# Editing a minibinder against a DUF4286 protein

A phenylalanine on a strand of the target, a DUF4286 domain-containing protein from Bacteroidota, lay against several side chains of a 71-residue minibinder.

Target sequence: MIIYNVTTKVTNNINEEWLRWMKQEHIPKIMATGLFHDFRICRLLEQDDQDGPTYSIQYFTDTLENYQTYLSEHAPALRQSSYLLFGSQFVSFRTVMQVV

Starting binder: RKPELYEISDDDYNIYILITPRGNIYIFFIDKDVEDDDVESPILFIDAKTGKIYIGNMTLAEFDRLVELYR

Folding the sequences together gives this model.
Amino acid sequence: MIIYNVTTKVTNNINEEWLRWMKQEHIPKIMATGLFHDFRICRLLEQDDQDGPTYSIQYFTDTLENYQTYLSEHAPALRQSSYLLFGSQFVSFRTVMQVV
Amino acid sequence: RKPELYEISDDDYNIYILITPRGNIYIFFIDKDVEDDDVESPILFIDAKTGKIYIGNMTLAEFDRLVELYR
């Protein structure tokens, strides 16, 4: 089992709208690709969050190929939509993991 | 406080160090052969308050946007 983890820090200004959009729009669109079969969104604890919180969004799939298909065919447009809505008010970085 | 951006280069890599106004540190490692700004490259994030280090990947385009956030 493969976990596609996205760590995202958002400014306080966008936090409420970004979290609503994540749950109502962005995560559903990623799940609708059919490449991931589950997700989890968590807020990171023990962080400097004075200028905004940090989240981990984990997407679960069975194969590395599903993840690679997501990256090549879907990720560019979905990342662009995030940027168009929120500009530079968030930062994301990614880690791919395998359940052992 | 003013953000600080440093560049360290050798024959193979550019290393960018962004120090945010709150003292958080981003270290971005990009191979000099990377020409597409949508290719993911390693990034380290160091939380200044806790000293915790996070490792992941980010595109050059995303790193440029991160730098713009603090200008």

Every structure and outcome here was computed, not measured. Each candidate was compared with the parent sequence, the best design up to that point. Residues belong to the binder unless marked as the target's.

## Glutamate in place of Arg22, histidine in place of Tyr54, asparagine in place of Glu62

With these edits, the binder was predicted to grip far more loosely than the parent sequence. No reliable pose emerged. Arg22 and Glu62 had formed salt bridges with target Asp48 and Arg94, and Tyr54 had hydrogen-bonded to target Gln47. Any of these losses could have mattered.

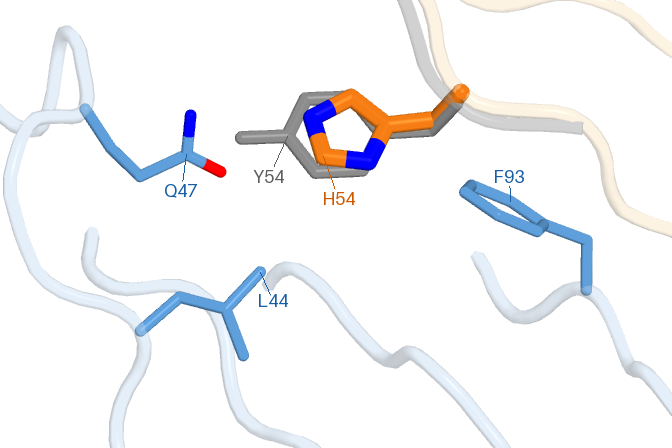
Histidine in place of Tyr54, overlaid on the earlier pose near target Leu44, Gln47 and Phe93, with the old side chain gray, the new orange and the target's residues blue. These views use one predicted model apiece and draw its polar contacts as dashes; some don't hold up in repeat predictions, and the text doesn't count them.

## Leucine in place of Arg65, glutamine in place of Leu69

In this candidate, predicted recognition was intact. Both positions lay on the binder's helix. Leu65 rested against target Tyr83 as arginine had, while Gln69 gained a hydrogen bond to the backbone of target Ser88, without net benefit.

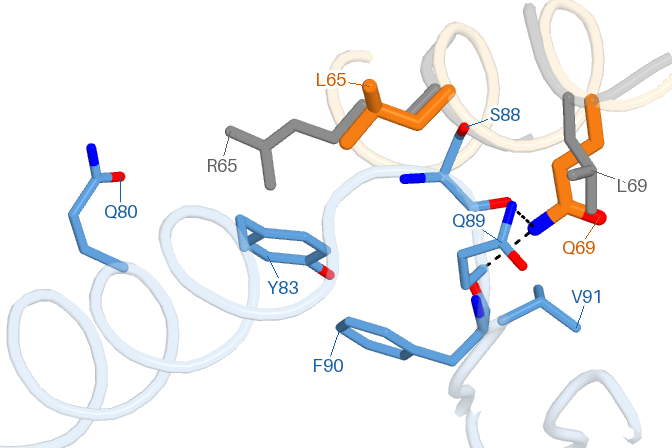
Leucine in place of Arg65 and glutamine in place of Leu69, near target Tyr83 and Ser88.

## Asparagine in place of Leu69

Our model suggested that this edit left recognition essentially unchanged. Leucine had only grazed target Ser88 and Gln89, so there was probably little to lose. Asparagine settled against that serine.

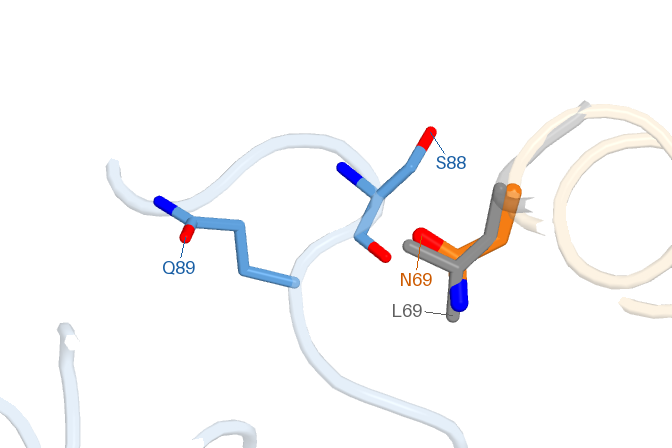
Asparagine in place of Leu69, near target Ser88 and Gln89.

## Leucine in place of Ile43, serine in place of Thr50, methionine in place of Leu69

These edits appeared to improve modelled binding. Leu43, on a strand, kept the contact with target Phe93, and Ser50, in a loop, hydrogen-bonded to the backbone of target Glu46. The long, flexible Met69 reached target Phe90 and Val91, plausibly adding hydrophobic contact. No edit could be credited alone, and all were carried forward.

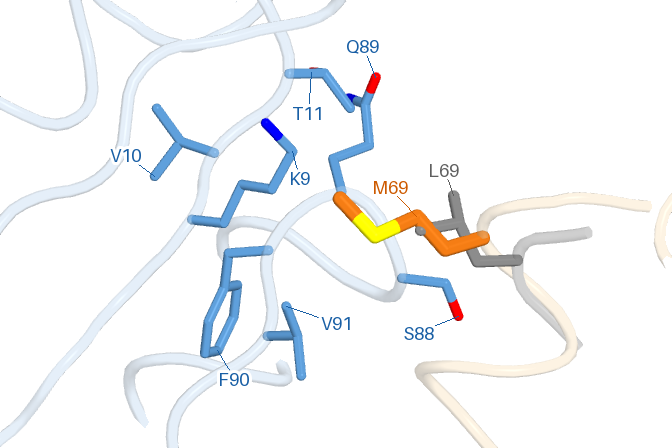
Methionine in place of Leu69, near target Phe90 and Val91.

## Lysine in place of Ser50, glutamine in place of Gly56, alanine in place of Leu66

This set fell far below the parent sequence in the predictions and gave no dependable pose. It removed the serine's hydrogen bond, shortened a contact with target Val91, and added a side chain where glycine had skimmed target Phe93, Arg94 and Thr95. Crowding there was one possible cause.

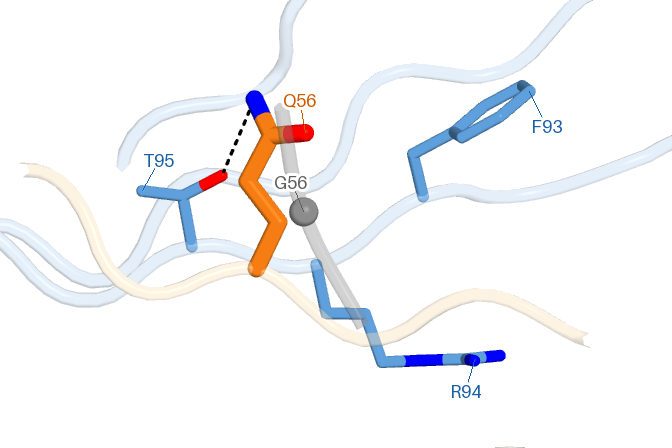
Glutamine in place of Gly56, near target Phe93, Arg94 and Thr95.

## Alanine in place of Leu66

With this edit alone, the binder was expected to grip more tightly. Alanine still touched target Val91, Tyr26 now joined it, and Met69 gained target Lys9 and Thr11. A smaller side chain may have let the helix sit closer. The edit was kept, which also shifted suspicion for the preceding loss toward Lys50 or Gln56.

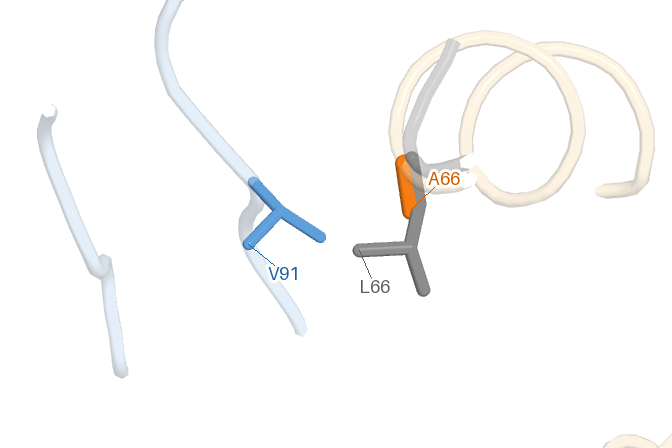
Alanine in place of Leu66, beside target Val91.

## Glutamine in place of Arg22

Predicted recognition held steady in this candidate. Glutamine lost the salt bridge to target Asp48 but still lay against that residue and target Gln50 and Asp51. Tyr70 gained a hydrogen bond to the latter aspartate, perhaps compensating. A positive charge at this loop position seemed dispensable.

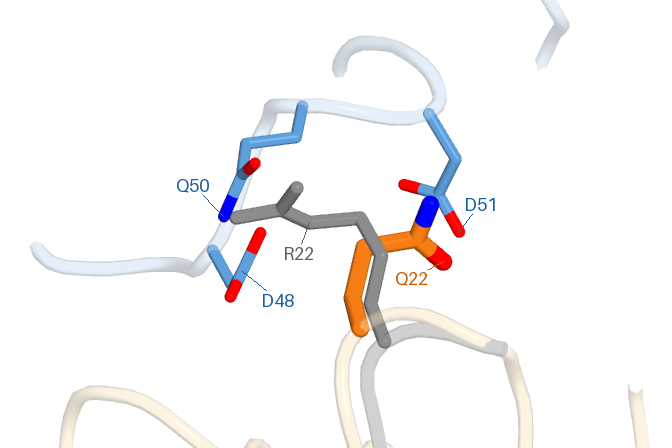
Glutamine in place of Arg22, near target Asp48, Gln50 and Asp51.

## Tryptophan in place of Tyr54

Our model suggested that this edit hindered recognition. Tryptophan covered the same target residues, Leu44, Gln47 and Phe93, but lost the hydrogen bond to Gln47. This strand position probably benefited from tyrosine's hydroxyl as well as its ring.

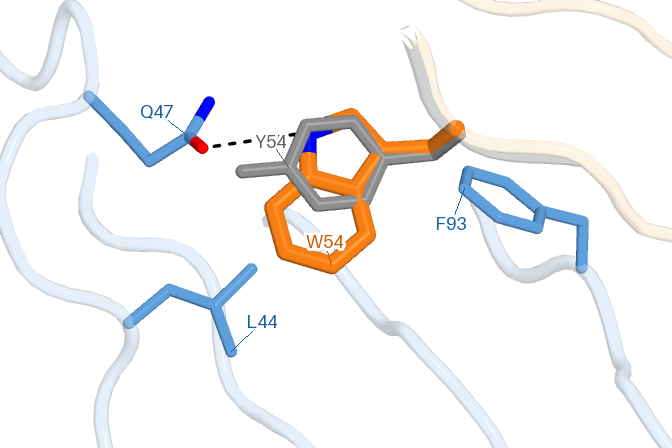
Tryptophan in place of Tyr54, near target Leu44, Gln47 and Phe93.

## Glutamine in place of Glu62

This edit appeared to impair modelled binding severely. The salt bridge from the helix to target Arg94 vanished, and glutamine merely brushed target Arg79 and Ser92. Because the two side chains are nearly the same shape, the missing charge was the likely cause.

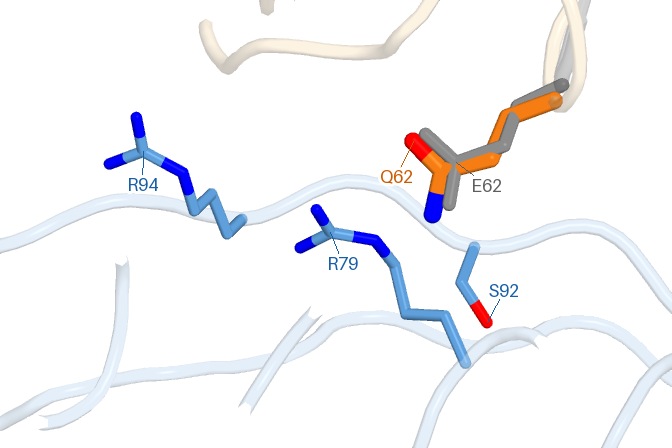
Glutamine in place of Glu62, near target Arg79, Ser92 and Arg94.

## Glutamate in place of Lys2, asparagine in place of Lys52

This pair far outperformed the parent sequence in the predictions and was carried forward. Position 2 had no lasting target contact before or after. Asn52 gave up a salt bridge to target Glu46 and hardly reached target Gln47, while Asn24 gained a hydrogen bond to target Asp48. These contacts did not explain so large a gain.

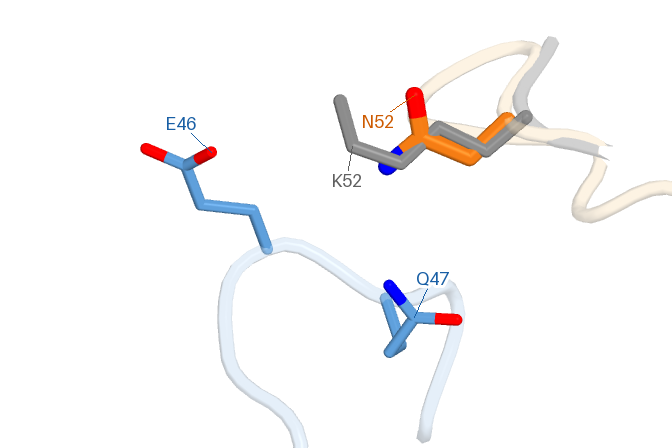
Asparagine in place of Lys52, near target Glu46 and Gln47.

## Phenylalanine in place of Leu43

Once this edit was made, the predicted grip loosened. The new ring still met target Phe93, so no lost contact accounted for the result. A bulky, rigid ring may have fitted less well than leucine where Phe45 and Tyr54 already pressed on the same target residue.

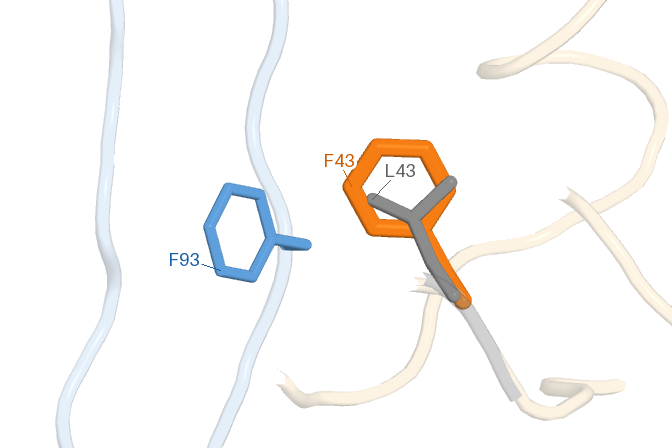
Phenylalanine in place of Leu43, beside target Phe93.

## Lysine in place of Glu35

In this candidate, computed recognition was preserved. Neither side chain made a stable target contact from this loop, which probably explained why reversing the charge mattered so little.

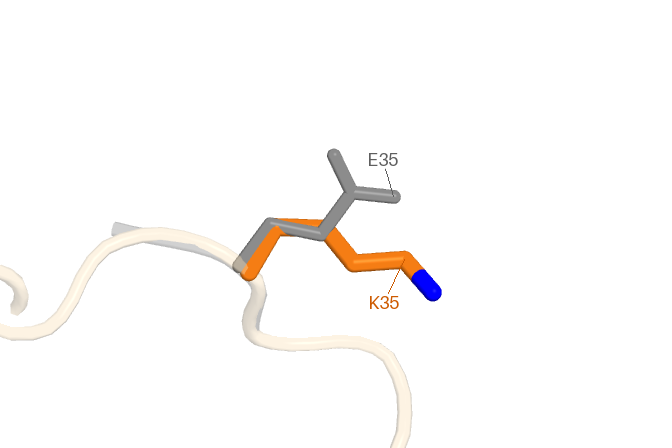
Lysine in place of Glu35, with no target residue close enough to draw.

## Valine in place of Ile53

Our model suggested that this edit did not appreciably affect recognition. Although next to Tyr54, neither isoleucine nor valine engaged the target, and both are branched side chains well suited to a strand.

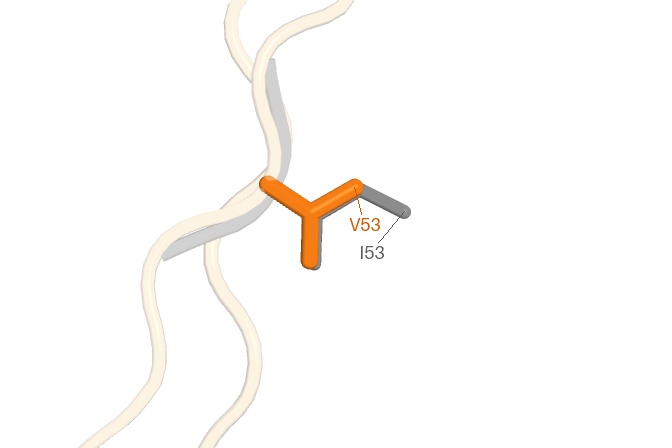
Valine in place of Ile53, with no target residue close enough to draw.

## Tyrosine in place of Lys49, asparagine in place of Arg65

These edits appeared to have little effect on modelled binding. Tyr49 added target Glu46 to the loop's contacts with target Gln47 and Asp48. Asn65 kept target Tyr83 but lost target Ser88. Either both positions were tolerant or the changes offset each other.

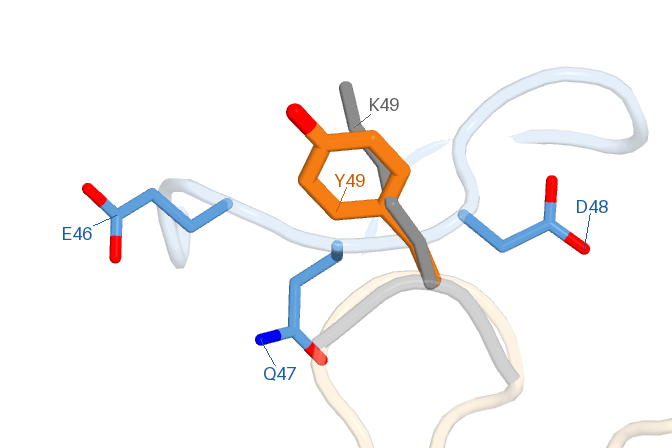
Tyrosine in place of Lys49, near target Glu46, Gln47 and Asp48.

## Alanine in place of Leu43, arginine in place of Lys49, threonine in place of Asn57

This set was predicted to trail the parent sequence by a wide margin. Arg49 gained a hydrogen bond to the backbone of target Gln47, and Thr57 preserved the backbone pairing with target Arg94. However, Ala43 no longer reached target Phe93, and Met58 lost it too. Uncovering that ring was the likeliest cause, though untested alone.

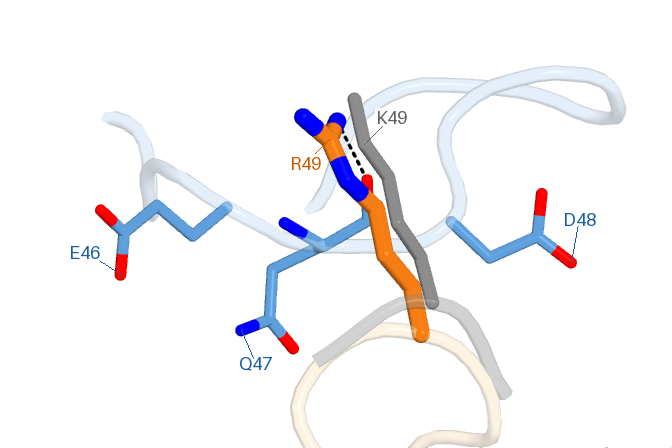
Arginine in place of Lys49, near target Glu46, Gln47 and Asp48.

## Tyrosine in place of Glu62

With this edit, the expected grip was far looser. Tyrosine lay against target Arg79, Phe90 and Ser92 but could not form the salt bridge to target Arg94. As with glutamine, a neutral side chain seemed unable to stand in for the carboxylate.

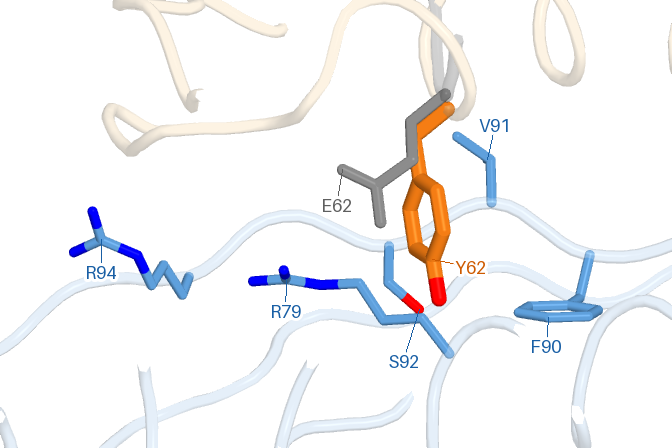
Tyrosine in place of Glu62, near target Arg79, Phe90, Ser92 and Arg94.

## Tyrosine in place of Arg22, lysine in place of Ala66

In this candidate, predicted recognition was far poorer, and no trustworthy pose was found. Since glutamine had been tolerated at 22, lost charge alone was an unlikely explanation. The ring may have crowded the target's loop around Asp48, or a long, charged lysine may have fitted badly against target Val91.

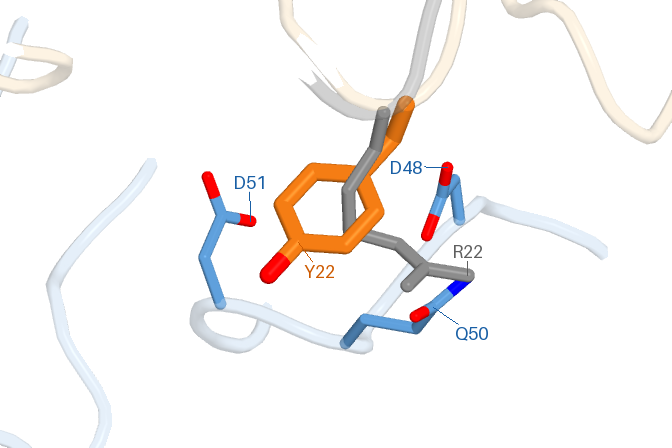
Tyrosine in place of Arg22, near target Asp48, Gln50 and Asp51.

## What this target wants from a binder

The best design carried Glu2, Leu43, Ser50, Asn52, Ala66 and Met69. It was predicted to bind far better than the start, with a confidently modelled interface.

Final binder: REPELYEISDDDYNIYILITPRGNIYIFFIDKDVEDDDVESPLLFIDAKSGNIYIGNMTLAEFDRAVEMYR

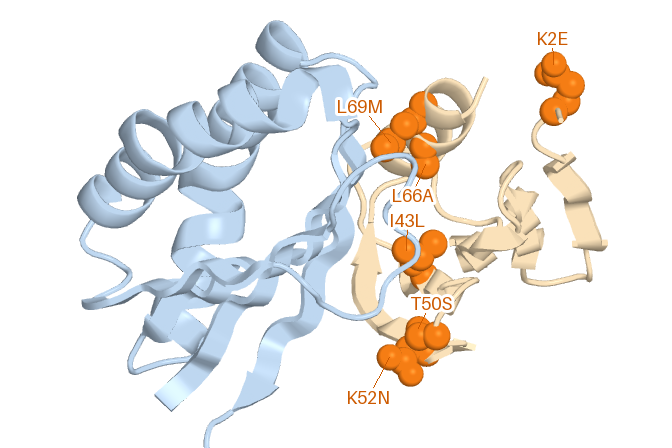
The final complex, with the target pale blue, the binder pale orange and side chains that differ from the start as orange spheres.

The predictions favored a hydrophobic cluster around target Phe93, made of Leu43, Phe45, Tyr54 and Met58. Leucine suited position 43 better than phenylalanine, and tyrosine, with its bond to target Gln47, suited 54 better than tryptophan. Target Arg94 called for a negative charge at 62, supported by Glu40, while the backbone at 55 and 57 bonded to the target's strand.

Near target Val91, the models preferred a small residue at 66, and methionine at 69 belonged to a favorable combination. Arg22 and Asn24 met the target's acidic loop, though glutamine also served at 22. Positions 35, 53 and 65 appeared forgiving.

The clearest change to avoid was neutralizing Glu62. Alanine at 43, glutamine at 56, lysine at 50 or 66, and glutamate or tyrosine at 22 remained suspect, having appeared only in combinations with much weaker predicted binding.